Reshaping a nanobody against a CRM domain protein

The starting design is a nanobody of 120 residues, modelled against a helix and a neighboring strand of a CRM domain-containing protein from Candidatus Pacearchaeota.

Target sequence: MSDKGLVVFQLGKNGLNEKFLEMLAFSFNTREMVKISVLKSCCRNKEELEKMKEKIKNYLQQKLKKEIVIRVVGFTIAIRKHRRSIKS

Starting nanobody: QVQLQESGGGLVQAGGSLRLSCAASGRTSSIDFVAWFRQTPGKEREFVAAITWDGRNTLYADSVKGRLTISRGNAKNTVSLQMNVLKPDDTAVYYCAANTVVRRIANFYWGQGTQVTVSS

Predicted complex (target, then binder):
């Protein structure tokens, strides 16, 4: 069964790197919403999670040219792509 | 659950061409997209190009636009990277990677890499 609206990526020991960000951005060609499950091997600090949230948002908005809604709930980062484009 | 094998690397003169292939096996129905990355010693892997498994969408890094073409291969479960007008800066190990989705959980699988060397 194809679920094009929501998938979960796992963020582990390799952390938030360019490879992960590029693959994350490309996934929005096939879906509008993604969640990231932040594993213990990555980080479990609230301040680090908020920094990751902002880095992901900035990266995705620049890469996709779309507004990005992003929030942290527990150790999950929820991301949705708006259809509204950002002005460059 | 997915295995990837790159092929087609080698030594080529600047200005030349190579065609890389990525063959997927295992649970290939779970593949959402395939991407190529490359890596030179001492640097992190660099995104090169990506294609959705249905072949309908592609994305290229700015550094390779107009010279490289990603496509689904003629052989079943393959992705190809046609590399033209190669430059010494294109020398790297090229890796393919697959993003898979099973019951909404995404995973990444990486191949072993294939060396591309471009001599001046």
């Amino acid at each position: 069964m194809s679920d094009k609206g929501l998938v979960v990526f796992q963020l582990g020991k390799n952390g938030l790197n360019e490879k992960f960000l590029e693959m994350l951005a490309f996934s929005f060609n096939t879906r509008e919403m993604v969640k990231i499950s932040v594993l213990k091997s990555c980080c479990r600090n609230k301040e680090e999670l908020e920094k990751m949230k902002e880095k992901i948002k900035n990266y995705l908005q620049q890469k996709l040219k779309k507004e990005i809604v992003i929030r942290v709930v527990g150790f999950t980062i929820a991301i949705r792509k708006h259809r509204r484009s950002i002005k460059s | 659950q997915v295995q990837l094998q790159e092929s087609g690397g080698g030594l080529v003169q600047a200005g030349g061409s190579l065609r890389l292939s990525c063959a997927a096996s295992g649970r290939t129905s779970s593949i959402d997209f395939v991407a190529w990355f490359r890596q030179t010693p001492g640097k992190e892997r660099e995104f090169v190009a990506a294609i959705t498994w249905d072949g309908r969408n592609t994305l290229y890094a700015d550094s390779v636009k107009g010279r490289l073409t990603i496509s689904r291969g003629n052989a079943k479960n393959t992705v190809s990277l046609q590399m033209n007008v190669l430059k010494p800066d294109d020398t790297a190990v090229y890796y393919c990677a697959a993003n898979t989705v099973v019951r909404r959980i995404a995973n990444f699988y990486w191949g072993q890499g294939t060396q591309v060397t471009v001599s001046s």

Numbering runs sequentially along each chain, without an antibody numbering scheme. The binder's CDR1, CDR2 and framework cover the target helix around M23 and F26. CDR3 forms backbone hydrogen bonds with target strand residue V8, while binder D32 makes a salt bridge with target R31.

All structures and binding effects here are model predictions, and none is an experimental finding. Each step makes replacements in the binder and is compared with the parent sequence, the best design up to that point.

Step 1. Q: CDR1 residue F33 lies against target M23, F26 and S27, while A35 only grazes M23. What comes of F to M at position 33 with A to V at position 35? A: Predicted binding is improved, and this becomes the parent sequence. M33 keeps only F26, but V35 reaches both M23 and F26, and binder F47 shifts from target E22 to F26. Valine may fill space that alanine leaves empty, though the two replacements cannot be judged separately.

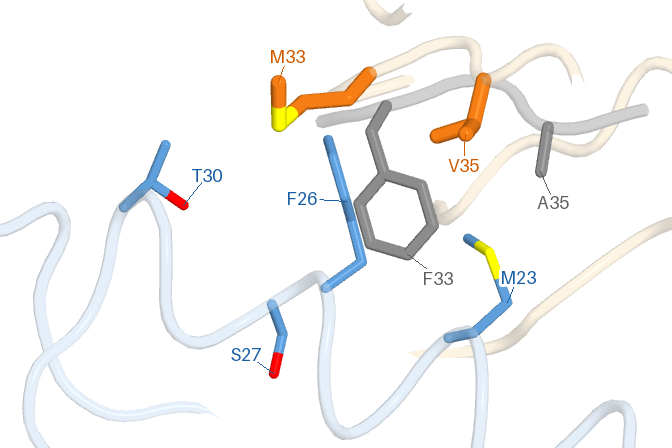
F to M at position 33 and A to V at position 35, with old side chains gray, new ones orange, and target M23, F26, S27 and T30 blue. Throughout, dashed lines are the polar contacts of just the one model drawn; the text follows the consensus of the predictions, so the two can differ.

Step 2. Q: N99 in CDR3 just brushes target M23. How does N to D at position 99 fare? A: It is disfavored by the calculation, and the parent sequence stays. D99 gains a salt bridge with target R31, but that may not repay the cost of stripping water from a charge near a hydrophobic surface.

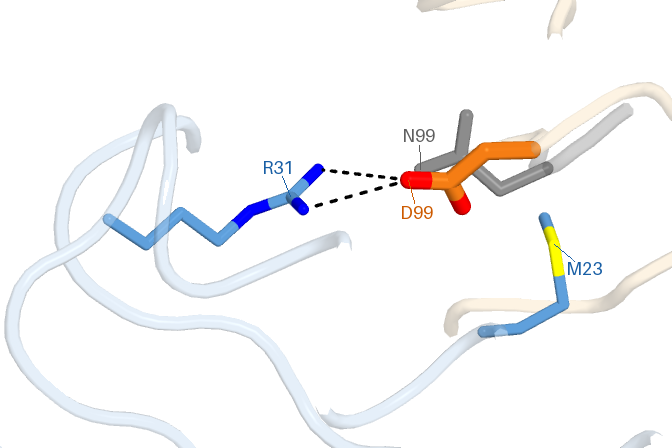
N to D at position 99, beside target M23 and R31.

Step 3. Q: Besides N99 near target M23, CDR3 has A106, which touches target V7 and F9 and hydrogen-bonds to the V8 backbone. What about N to K at position 99 with A to N at position 106? A: Computed binding goes down sharply, and the pair is dropped. The model cannot place this variant reliably. A buried charge or crowding at the strand could be responsible.

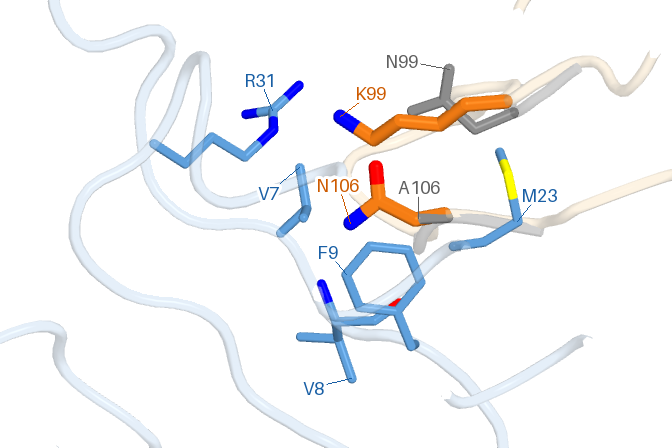
N to K at position 99 and A to N at position 106, laid onto the earlier pose near target V7, V8, F9, M23 and R31.

Step 4. Q: In the parent sequence, D32 forms salt bridges with target K4 and R31, and A98 skims M23. What follows from D to G at position 32 and A to G at position 98? A: The variant ranks far worse and is discarded, with no dependable binding geometry. Glycine removes the acidic partner of those basic residues and may also loosen both loops.

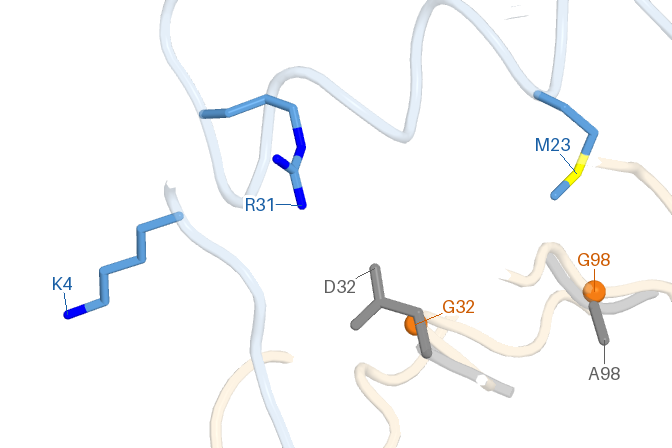
D to G at position 32 and A to G at position 98, with target K4, M23 and R31.

Step 5. Q: Binder M33 contacts target F26, and V101 rests on target V7. What happens with M to F at position 33 and V to F at position 101? A: The pair is much less likely to bind, by the model, and is not kept. Its placement is uncertain. Since the starting design accommodates F33, suspicion falls on the bulky ring at 101, although that replacement is not tested alone.

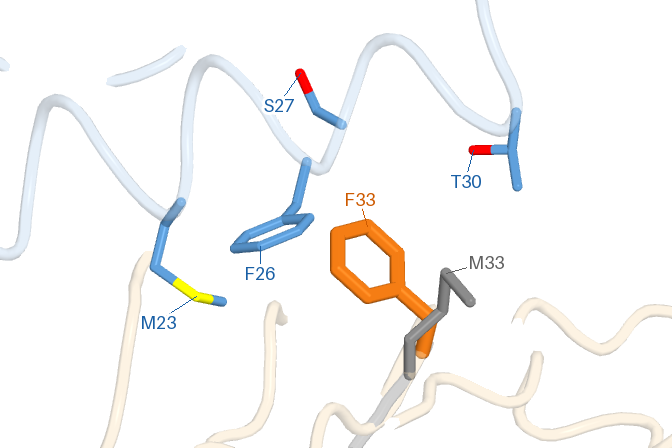
M to F at position 33, near target M23, F26, S27 and T30.

Step 6. Q: In CDR3, I105 touches target Q10, and F108 sits among target F9, F20 and M23. How do I to G at position 105 and F to L at position 108 perform? A: Predicted binding is greatly reduced, so the parent sequence stands. No convincing complex emerges. Both replacements remove hydrophobic bulk, and glycine may make the strand-pairing segment too flexible.

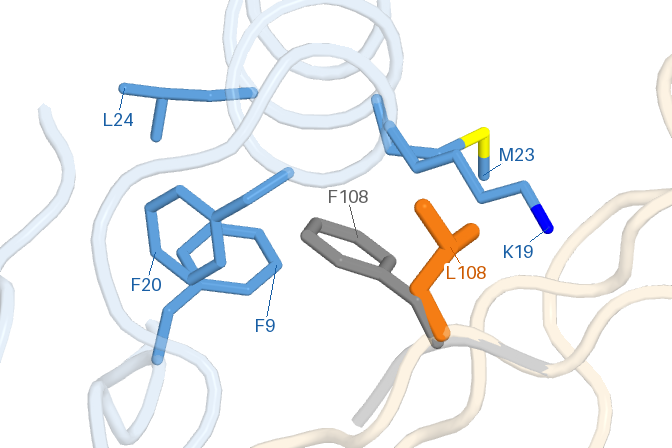
F to L at position 108, laid onto the earlier pose by target F9, K19, F20, M23 and L24.

Step 7. Q: Binder M33 meets target F26, while N57 in CDR2 has no lasting partner. What is the effect of M to L at position 33 and N to R at position 57? A: This version ranks worse and is set aside. L33 still touches F26 and R57 finds no regular partner, so the contacts do not explain the decline.

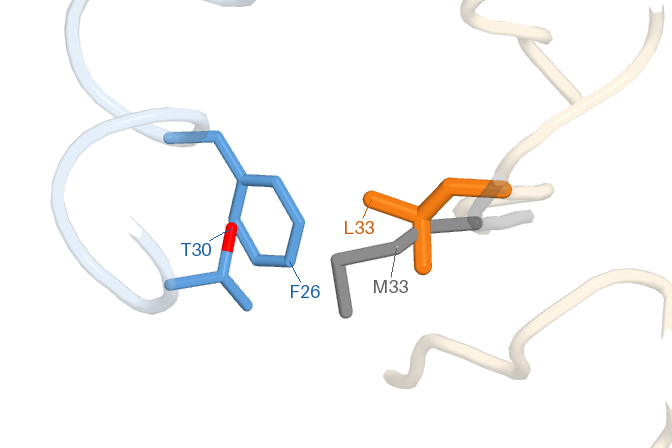
M to L at position 33, with target F26 and T30.

Step 8. Q: Binder V35 touches target M23 and F26, and L59 touches F26 and N29. What do V to F at position 35 and L to F at position 59 do? A: The calculation strongly disfavors them, and neither is carried forward. The model settles on no trustworthy arrangement. Two added rings may overcrowd the space around F26.

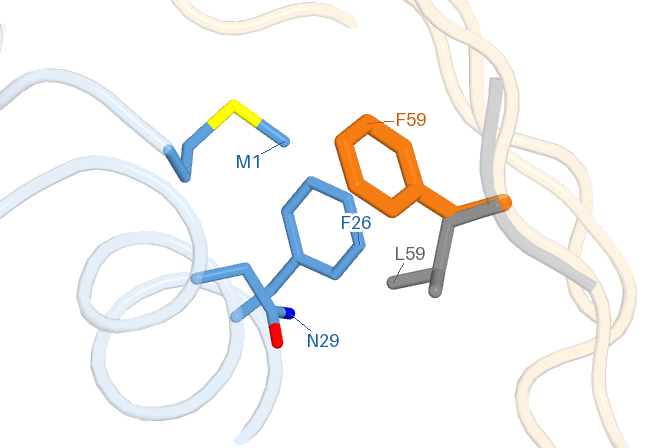
L to F at position 59, laid onto the earlier pose near target M1, F26 and N29.

Step 9. Q: Binder N57 makes no consistent contact with the target. What results from N to Y at position 57? A: Computed binding drops steeply, and N57 stays. The variant has no reliable placement, and contacts offer no explanation. Asparagine might help shape the CDR2 turn.

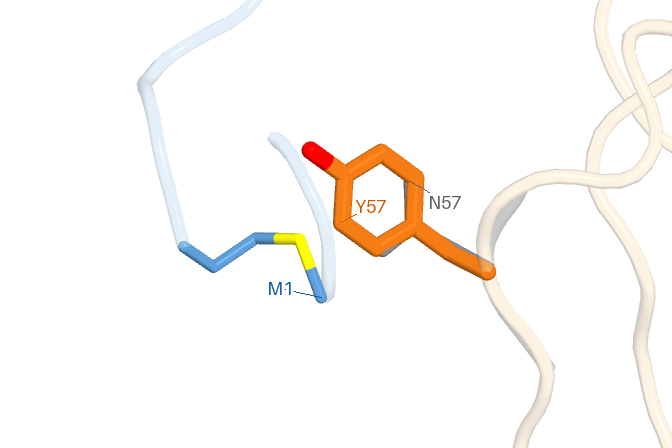
N to Y at position 57, laid onto the earlier pose with target M1.

Step 10. Q: A50 in CDR2 touches target F26, while binder F108 contacts F9, F20 and M23. How about A to Y at position 50 with F to N at position 108? A: The pair is favored by the calculation and becomes the parent sequence. Y50 lies against F26, N108 retains only M23, and binder R45 is no longer close to the like-charged target K19. A broader aromatic surface against F26 could outweigh the lost contacts, but neither replacement is isolated.

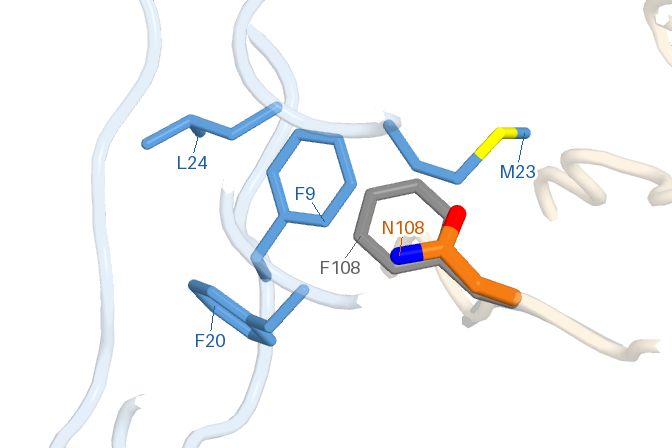
F to N at position 108, beside target F9, F20, M23 and L24.

Step 11. Q: In this parent sequence, binder M33 touches only target F26. What does M to F at position 33 do alone? A: Predicted binding is greatly improved, giving a new parent sequence. F33 spans target M23, F26 and S27, even as binder V35 and W110 lose M23 and R45 returns near target K19. The rigid ring probably covers this helix face better than methionine. That suggests step 1 gains despite M33 and step 5 suffers from F101, although the surrounding sequence differs.

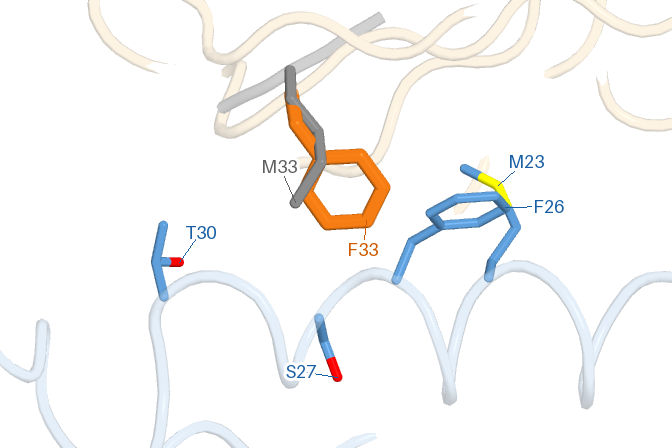
M to F at position 33, against target M23, F26, S27 and T30.

Step 12. Q: Binder Y50 now contacts target F26 and N29. What changes with Y to W at position 50? A: Predicted binding is essentially unchanged, so Y50 stays. W50 additionally reaches target T30, and binder W110 regains M23. Tyrosine may already cover the useful surface.

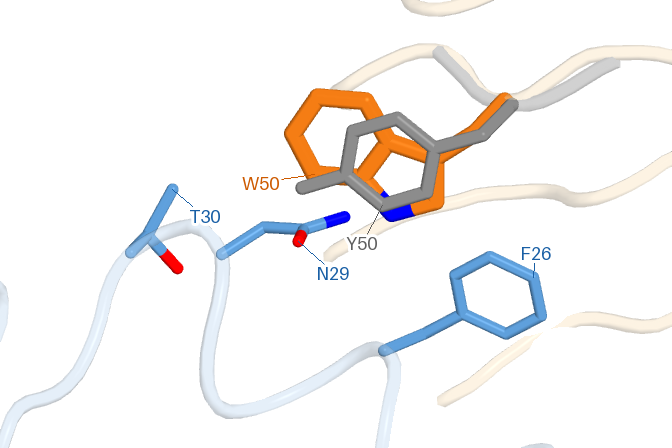
Y to W at position 50, with target F26, N29 and T30.

Step 13. Q: Binder A106 touches target F9 and pairs with the V8 backbone. What comes of A to R at position 106? A: It ranks far worse and is not adopted. R106 keeps those contacts and adds V7, but brings positive charge close to target R31, while binder D32 loses its salt bridges with K4 and R31. Repulsion and the disrupted pairing are the likely causes.

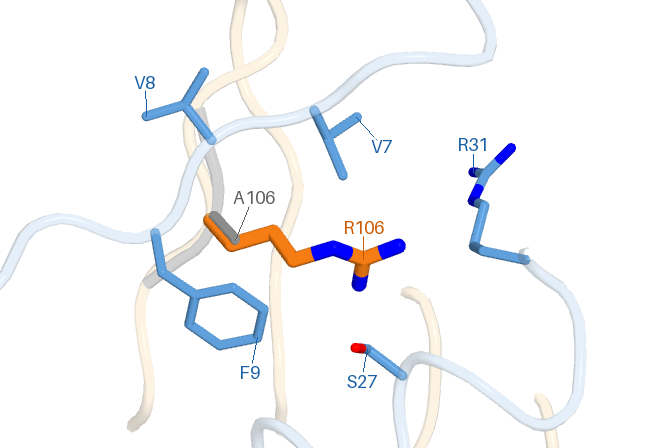
A to R at position 106, among target V7, V8, F9, S27 and R31.

Step 14. Q: Binder I105 lies along target V8 and Q10, and N107 grazes Q10. How do I to L at position 105 and N to K at position 107 compare? A: Computed binding holds about level, and the parent sequence remains. L105 keeps only Q10, K107 stays peripheral, and binder A106 picks up target V7. These small shifts may offset each other.

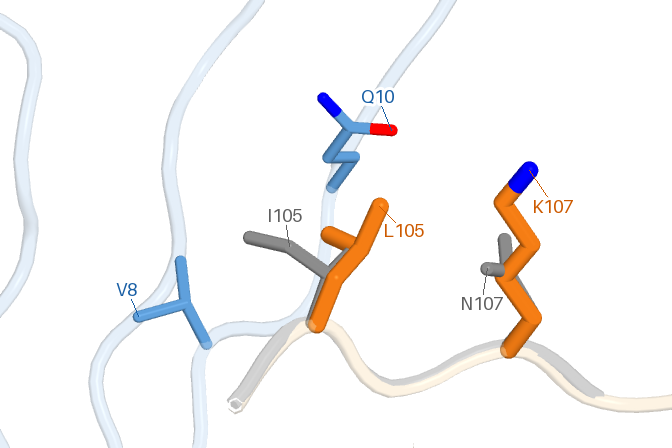
I to L at position 105 and N to K at position 107, beside target V8 and Q10.

Step 15. Q: Binder D32 pairs with target K4 and R31, and F33 covers M23, F26 and S27. What follows from D to P at position 32 and F to D at position 33? A: The variant is far less likely to bind, by the model, and is discarded. Neither new residue holds a contact, though binder R104 gains a hydrogen bond to the target L6 backbone. Losing both the salt bridges and the aromatic cover plausibly explains the fall.

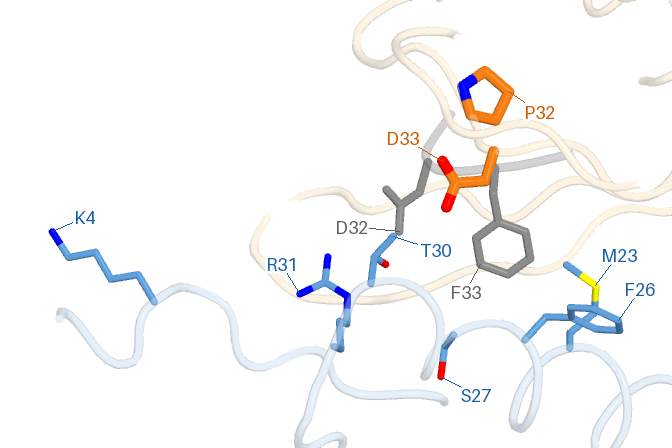
D to P at position 32 and F to D at position 33, with target K4, M23, F26, S27, T30 and R31.

Step 16. Q: Binder N99 lightly touches target F9 and M23. What happens with N to R at position 99? A: Predicted binding is reduced, and N99 is retained. R99 presses against both and hydrogen-bonds to S27 and the M23 backbone, but binder F33 loses S27. With aspartate also disfavored, this site may tolerate either charge poorly.

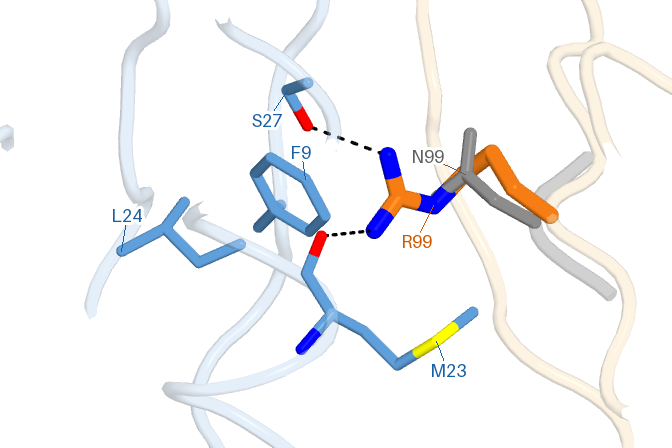
N to R at position 99, near target F9, M23, L24 and S27.

Step 17. Q: Binder L59 now only skims target N29, and I105 contacts V8 and Q10. What about L to K at position 59 with I to M at position 105? A: The variant ranks about the same, leaving the parent sequence in place. K59 rests against N29, and M105 preserves both strand contacts. Long side chains seem to serve similarly at these positions.

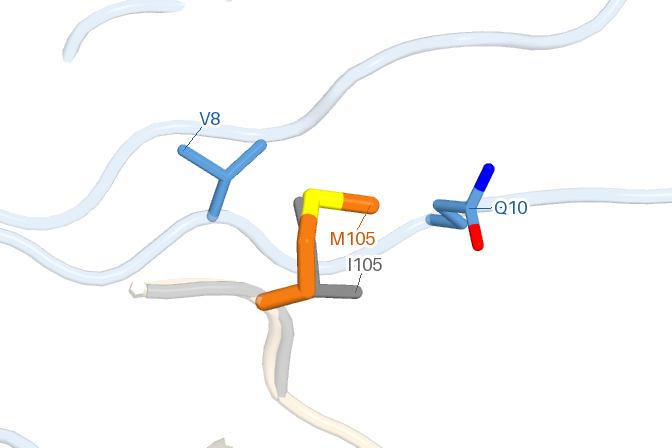
I to M at position 105, along target V8 and Q10.

The best design overall comes from step 11. It carries A to V at position 35, A to Y at position 50 and F to N at position 108, with F33 restored. Its predicted binding is far better than the start's, and the model is confident in its interface.

Final nanobody: QVQLQESGGGLVQAGGSLRLSCAASGRTSSIDFVVWFRQTPGKEREFVAYITWDGRNTLYADSVKGRLTISRGNAKNTVSLQMNVLKPDDTAVYYCAANTVVRRIANNYWGQGTQVTVSS

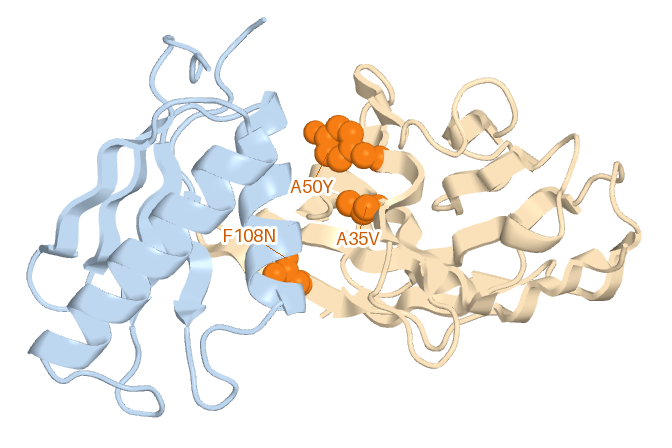
The final complex, with the target pale blue, the binder pale orange and side chains that differ from the start as orange spheres.

The predictions favor hydrophobic cover for target M23 and F26: phenylalanine at binder position 33, supported by V35, F37, F47 and tyrosine or tryptophan at 50. They favor keeping acidic D32 facing target K4 and R31, although it is never replaced alone. Along the target strand, the preferred design has V101 against V7, backbone bonds from R104 and A106 to V8, and a small side chain at 106. Isoleucine, leucine and methionine all appear acceptable at 105, and 108 need not be aromatic.

The calculations argue against charge at 99, arginine at 106 near target R31, and tyrosine at 57. Glycines in the contact loops and rings at 35, 59 or 101 also look risky, though that evidence comes only from paired replacements.